How can a helical binder cover exposed hydrophobic side chains while satisfying the charges and polar loops around them? That is the problem at this site on 4-hydroxybenzoyl-CoA thioesterase from Microbacteriaceae.

Target sequence: MSGRSVNETRFSVRFSETDMAGVFHHSNLFTWFEVGRFALIDELTRGGSLLELEGDTLFVPVTKTRVSFLGLGRFGDELRLETFLKPQATTKLVFYYRLTQVRDGSPVAIGLTEHVVLRGNNRFLFRWPESTRHRMDSFFAEHPHAVTDGKEFDARL

Starting minibinder, 92 residues: MDLDLVEEEIEELLPELEELDDDDDDEEDREMLENVLDILRIYVSRLKAADDEEAREQAREGAREGLAEVKKFKSYSDIKNRVKKLLEEIIR

Folding the sequences together gives this model.
């Protein structure tokens, strides 16, 4: 995937993801968003784990999702998913997604997921440790194209 | 505790927080109160699905940590106090 940015994932629409007319079922957007989200988290952590802190597993449940369905994708179409992080003052994670057709850039969907971060058996993780905060700030500075204030998306969600 | 009443108060508080203007220096406090309420929603949902002593104790532990954080907030005194009361109800 030479030449692609750190927040880009590409994939083809699978036969199992389509209806009888070969058009993807919209529920697949959430699975595709998840792929993009974890790919971005992997880049943020550079092989570390955002999902573990001081020996505890972090649980990152989705608390909100929004989607605007803008176009279709058919079996065999190659789609380009861009995933963006909106910085927050808290541990809340806010991701935005833009899905387009690789062949002509036409829009397929945009989306939003919000997440809380729980530590161990449902204990709050209310603030990131300073080292994690610095790591996140370095990522935002190094990859400004993967960061958004959400405004370009919110009007259409 | 009455889980339906707790859930109802959470759902009243979240829009009230969204209606507040973010043009002052307490945006971080607003984000934190929203985050606490989102977590409380998860606790209530889990207790409604499988209310047992382990689930209640996990919720109490989380609520104690949340209460300690909410006590640090300087802004949103009415909403802050209502969130504190929800956390105290869960701890009980």
């Amino acid at each position: 995937m030479s030449g692609r940015s750190v927040n880009e994932t590409r994939f083809s629409v699978r036969f199992s993801e389509t209806d009888m007319a070969g058009v993807f079922h919209h529920s697949n957007l959430f699975t595709w968003f998840e792929v993009g989200r974890f790919a971005l988290i992997d880049e943020l952590t550079r092989g570390g784990s955002l999902l573990e802190l001081e020996g505890d597993t972090l649980f990152v449940p989705v608390t909100k999702t929004r989607v605007s369905f803008l176009g279709l994708g058919r079996f065999g179409d190659e789609l380009r998913l861009e995933t963006f992080l909106k910085p927050q003052a808290t541990t809340k994670l806010v991701f935005y997604y833009r899905l387009t057709q690789v062949r002509d850039g036409s829009p397929v969907a945009i989306g939003l997921t919000e997440h809380v971060v729980l530590r161990g058996n449902n204990r709050f993780l209310f603030r990131w440790p300073e080292s994690t905060r610095h790591r996140m700030d370095s990522f935002f500075a190094e990859h400004p194209h993967a960061v958004t204030d959400g405004k370009e998306f919110d009007a259409r969600l | 505790m009455d889980l339906d009443l707790v859930e109802e108060e959470i759902e009243e508080l979240l829009p009230e927080l969204e209606e507040l203007d973010d043009d002052d220096d307490d945006e971080e406090d607003r984000e934190m109160l929203e985050n606490v309420l989102d977590i409380l929603r998860i606790y209530v949902s889990r207790l409604k699905a499988a209310d047992d002593e382990e689930a209640r104790e996990q919720a109490r532990e989380g609520a104690r940590e949340g209460l300690a954080e909410v006590k640090k907030f300087k802004s949103y005194s009415d909403i802050k106090n209502r969130v504190k009361k929800l956390l105290e109800e869960i701890i009980r």

Every structure and effect on binding here comes from computation, not experiment. Binder helices 2 and 3 face the target's loops at 87–92 and 121–127. Each trial alters the running best, and residues belong to the binder unless identified as the target's.

## Trial 1

E31 hydrogen-bonds to the backbone of target A89, and E65 forms a salt bridge with target R123. Do E31→L and E65→D reduce the binder's hold?

No, the predicted hold is about the same, so the starting design stays. L31 only grazes target A89 and T90, while D65 keeps the salt bridge, suggesting that a shorter acid suffices.

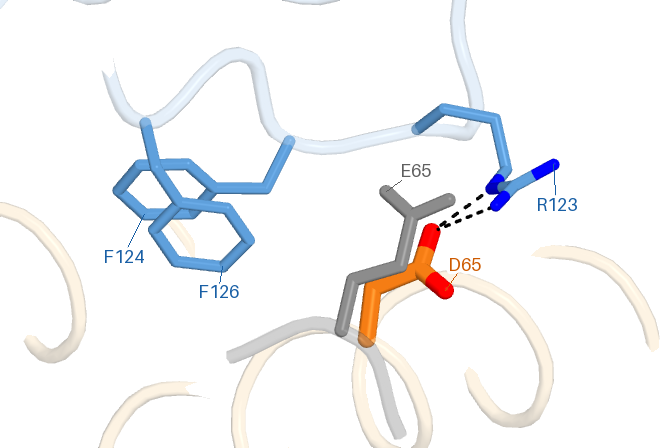
E65→D beside target R123, F124 and F126, with the old side chain gray, the new one orange and target residues blue. Each close-up shows one of several predicted models, with close polar atoms joined by dashes; the discussion ignores those that don't recur across predictions.

## Trial 2

E28 rests on target A89, and I39 on target V116, L118 and F124. What verdict would you give E28→D with I39→K?

Unfavourable; predicted binding goes down, and both are dropped. The binder cannot be placed reliably, leaving no contacts to interpret. Burying lysine's charge among hydrophobic groups is a plausible cause.

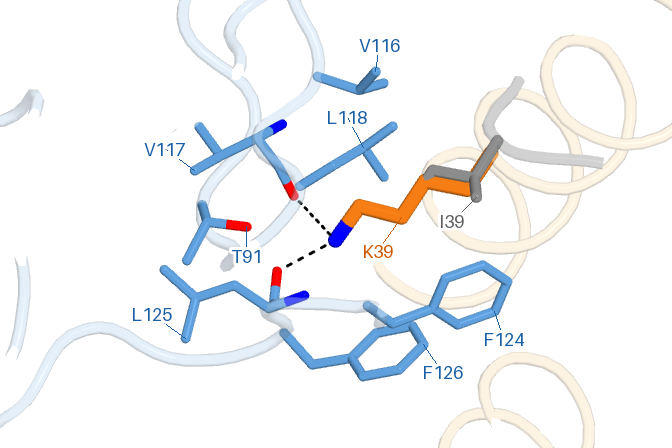
I39→K near target V116, L118, F124 and F126.

## Trial 3

I42 touches target P61, and E65 pairs with target R123. With I42→V and E65→D, would the complex be more or less stable?

More stable, the model predicts, and this becomes the running best. Both contacts persist, and N35 gains packing against target T90. Shorter side chains may let the helices settle differently, though neither change is tested alone.

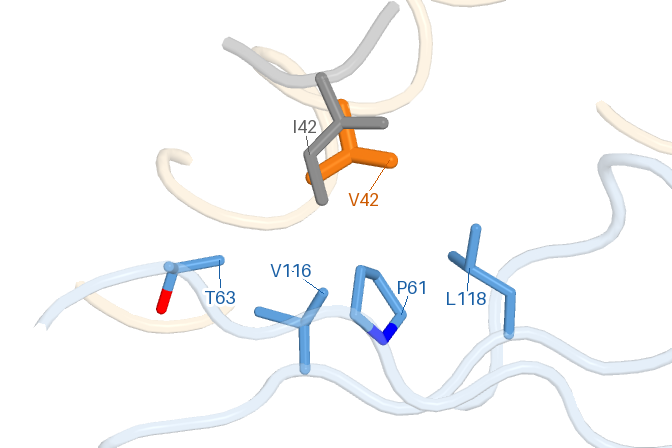
I42→V near target P61, T63, V116 and L118.

## Trial 4

V42 touches target P61, E61 forms a salt bridge with target R123, and L87 brushes target F126. Which way does binding move with V42→I, E61→R and L87→A?

Downward in the prediction, so none is kept. I42 meets target F124, and A87 makes no lasting contact. R61 hydrogen-bonds to the backbone of target N121 but lies against target R123, so repulsion probably replaces attraction.

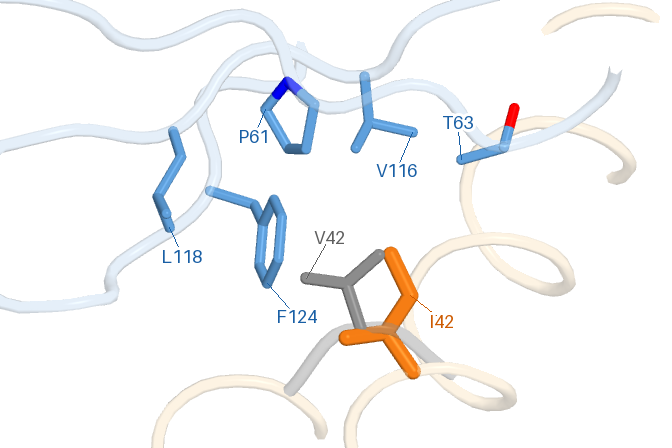
V42→I near target P61, L118 and F124.

## Trial 5

I39 lies against target V116, F124 and F126, while G66 skims that last ring. In the model, do I39→V and G66→H tighten or loosen the complex?

They loosen it greatly and are discarded. V39 loses target F126, H66 meets target F124, and N35 loses its hydrogen bond to target T91. A ring replacing glycine may crowd the interface.

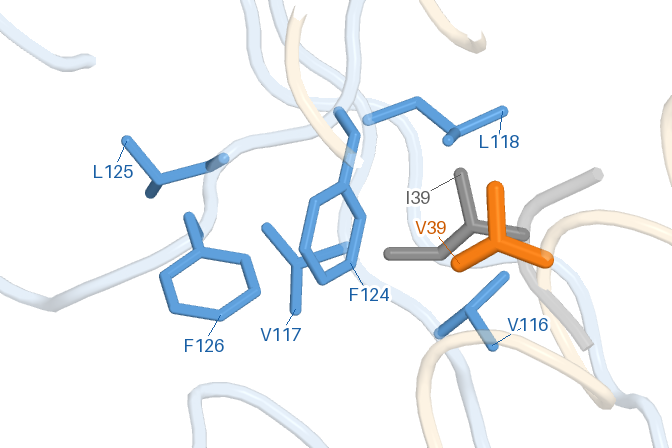
I39→V beside target V116, F124 and F126.

## Trial 6

S45 has no stable target contact, E61 pairs with target R123, and G62 grazes target R123, F124 and F126. Do S45→I, E61→Q and G62→A weaken the hold?

No, the predicted hold becomes firmer, and all three carry forward. I45 stays off the target, while Q61 and A62 meet target F124, whose backbone now hydrogen-bonds to D65. Alanine may help by steadying helix 3 and adding a small packing surface.

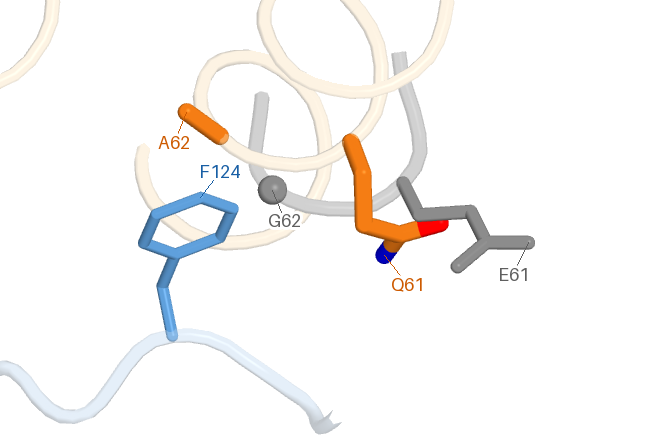
E61→Q and G62→A beside target F124, with the old binder laid onto the new pose.

## Trial 7

Loop residues D2 and D52 lack steady target contacts, while I39 touches target V116, L118, F124 and F126. How would you judge D2→N, I39→V and D52→N?

Favourable; predicted binding goes up, giving a new running best. V39 retains target V116, L118 and F126, and neither asparagine engages the target. The contacts do not explain the gain, but valine's acceptance here casts suspicion on H66 in trial 5.

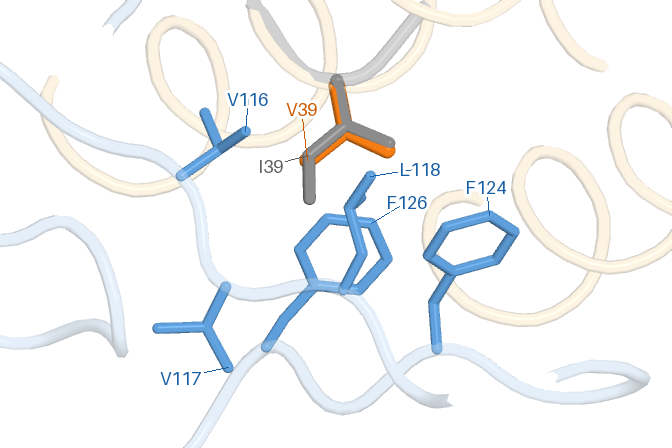
I39→V among target V116, L118, F124 and F126.

## Trial 8

E31 hydrogen-bonds to the backbone of target A89, and Y43 leans on target L118. Would E31→M and Y43→I make the complex more or less stable?

More stable in the model, and both are kept. M31 lies along target Q88 and A89, I43 and V42 meet target F124, and E34 gains a salt bridge with target K92. Helix 2 seems to fit both loops better.

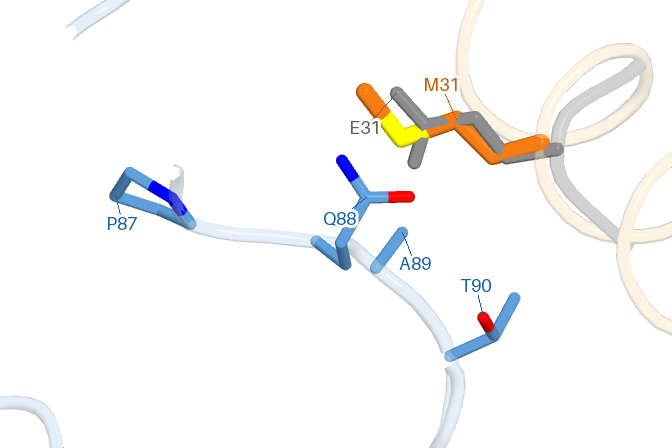
E31→M beside target P87, Q88, A89 and T90.

## Trial 9

M31 covers target Q88 and A89, while K85 and I90 in helix 4 lack steady target contacts. Where does binding go with M31→I, K85→A and I90→V?

Sharply downward, as computed, so the running best stands. I31 scarcely reaches target T90, N35 loses its hydrogen bond to that threonine, and D38 loses its salt bridge with target K92. Isoleucine, branched near the backbone, probably lacks methionine's reach.

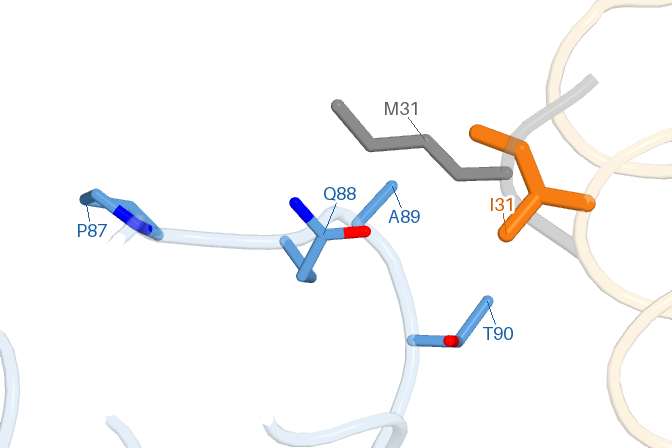
M31→I near target Q88, A89 and T90.

## Trial 10

I10 in helix 1 and D21 in a loop lie outside the interface, and M31 touches target Q88 and A89. Do I10→A, D21→A and M31→I tighten or loosen the modelled complex?

They loosen it greatly and are dropped. I31 settles against target T90, which N35 again lets go. Trimming I10 might also weaken the binder's own packing.

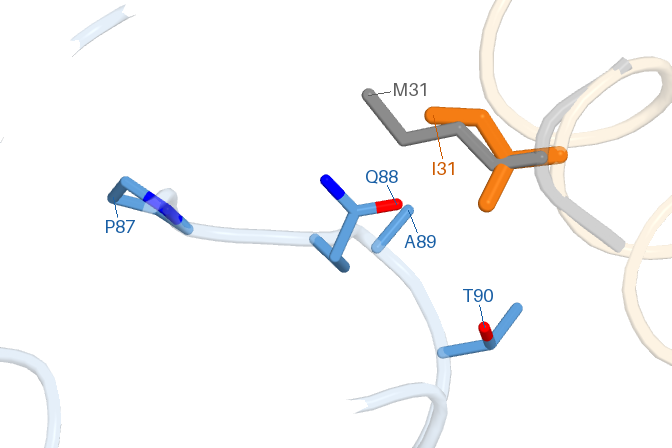
M31→I beside target residues P87 to T90.

## Trial 11

L5 and V6 in helix 1 have no lasting target partners, whereas M31 has target Q88 and A89. Do L5→A, V6→A and M31→I reduce the hold?

Yes, the predicted hold is much reduced, and none is kept. Once more I31 takes up target T90 as N35 loses it, pointing to the shared change.

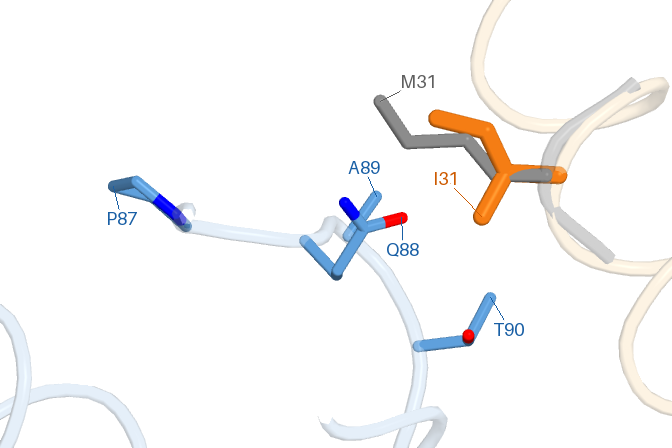
M31→I with target Q88, A89 and T90.

## Trial 12

E28 touches target A89, M32 spans target T90 and F126, and Q61 rests on target R123. What is your verdict on E28→H, M32→N and Q61→E?

Strongly unfavourable; predicted binding falls steeply, and the changes are discarded. All three new side chains merely graze the target, and the links from E34 to target K92 and N35 to target T90 disappear. Short, polar asparagine probably cannot replace methionine between the loops.

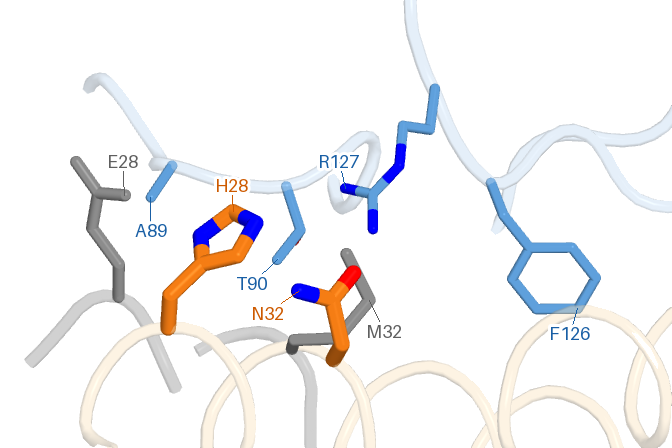
M32→N and E28→H near target A89, T90, F126 and R127.

## Trial 13

E28 touches target A89, N35 hydrogen-bonds to target T90 and T91, and D38 pairs with target K92 near target E114. With E28→Q, N35→K and D38→E, is the complex more or less stable?

Far less stable by prediction, so the running best stays. No reliable bound arrangement emerges. Lysine may forfeit asparagine's hydrogen bonds while bringing positive charge toward target K92.

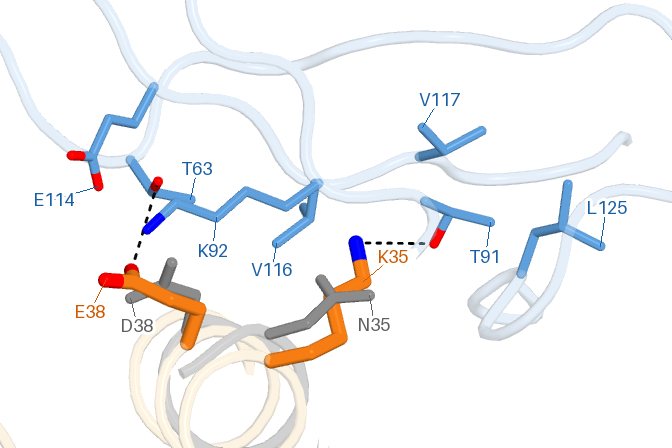
N35→K and D38→E near target T91, K92 and E114.

## Trial 14

V36 touches target F126, D38 pairs with target K92, and I43 meets target F124. Which direction does binding take with V36→Q, D38→A and I43→Y?

Steeply downward in the model, and all are dropped. Q36 lies against both target phenylalanines, A38 only brushes target V116, and Y43 hydrogen-bonds to the backbone of target N122. The lost salt bridge and a polar amide on hydrophobic rings could each contribute.

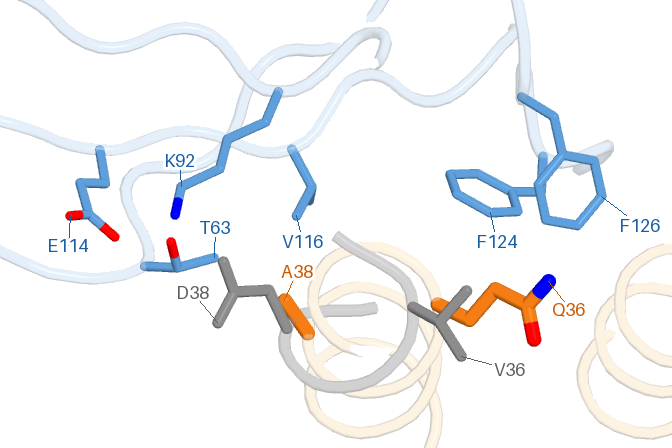
D38→A and V36→Q near target K92, V116, F124 and F126.

## Trial 15

L3 in helix 1 has no steady target contact, and M31 lies along target Q88 and A89. In the model, do L3→I and M31→I tighten or loosen the complex?

They loosen it, and neither is kept. I31 again meets target T90 as N35 loses it. With so mild a companion change, this is the clearest sign that isoleucine suits position 31 poorly.

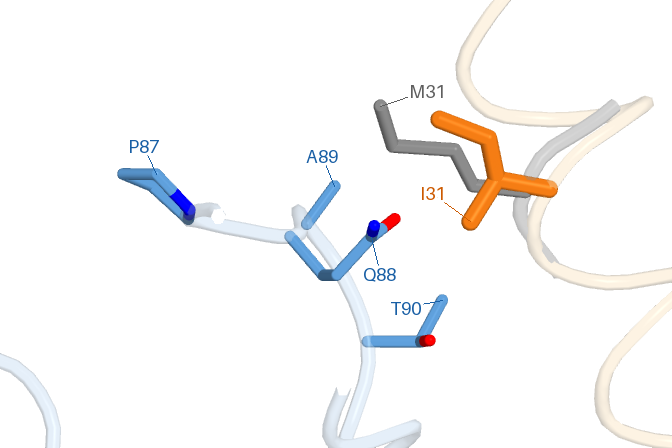
M31→I next to target Q88, A89 and T90.

## Trial 16

Neither E7 in helix 1 nor D24 in helix 2 consistently touches the target. Do E7→I and D24→E lessen the binder's hold?

Yes, the predicted hold is reduced, so both are dropped. The new residues also stay clear, while M32 gains target R127 and E69 gains target F126. These contacts leave the loss unexplained.

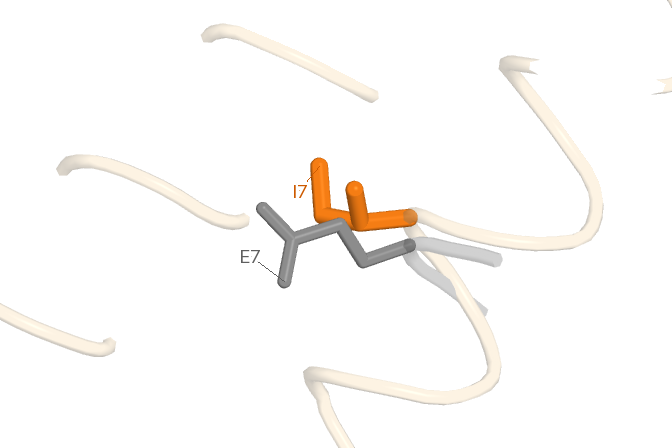
E7→I, with no target residue close enough to draw.

## Trial 17

D38 pairs with target K92, R46 skims target L118 and N121, and Q58 hydrogen-bonds to the backbone of target N122. What verdict fits D38→S, R46→Q and Q58→V?

Very unfavourable; predicted binding drops greatly, and the running best stands. The replacements make only glancing contacts, and N35 loses its hydrogen bond to target T90. Removing polar anchors from both helices is a likely cause.

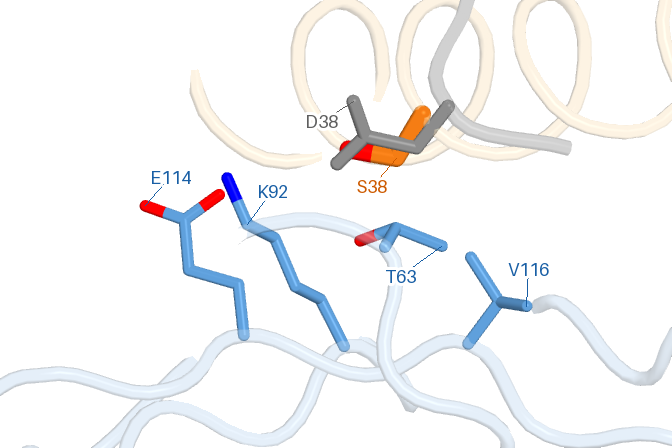
D38→S near target T63, K92, E114 and V116.

## What the target asks of a binder

The overall best is the design from trial 8, which also carries the changes from trials 3, 6 and 7. It is predicted to bind far better than the start, with a confidently modelled interface.

Final sequence: MNLDLVEEEIEELLPELEELDDDDDDEEDRMMLENVLDVLRVIVIRLKAADNEEAREQARQAARDGLAEVKKFKSYSDIKNRVKKLLEEIIR

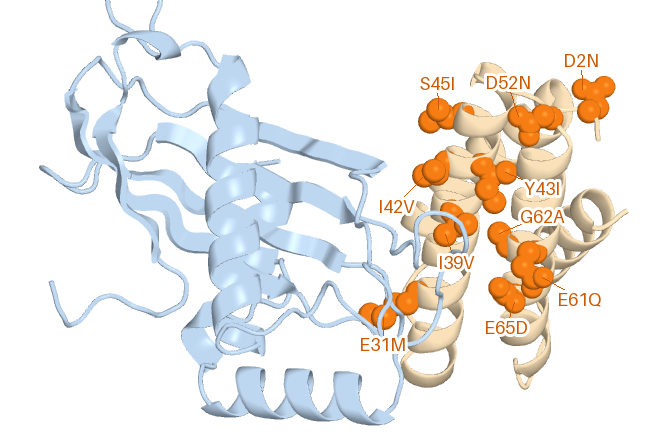
The whole final complex, with the target pale blue, the binder pale orange and side chains that differ from the start as orange spheres.

The predictions favour a hydrophobic face on helix 2, with valines at 36, 39 and 42 and isoleucine at 43 covering target V116, F124 and F126. Long, flexible methionines suit 31 and 32, along target Q88 to T90.

They also favour matched polar partners around that face: N35 for target T90 and T91, acids at 34 and 38 for target K92, Q58 for the backbone of target N122, and acids at 65 and 69 for target R123 and R127.

Because changes come in groups, individual assignments remain inferences. The best-supported warning is against isoleucine at 31. The predictions also discourage positive charge at 35, 39 or 61, polar amides at 32 or 36, a bulky residue at 66, and removal of the acid at 38.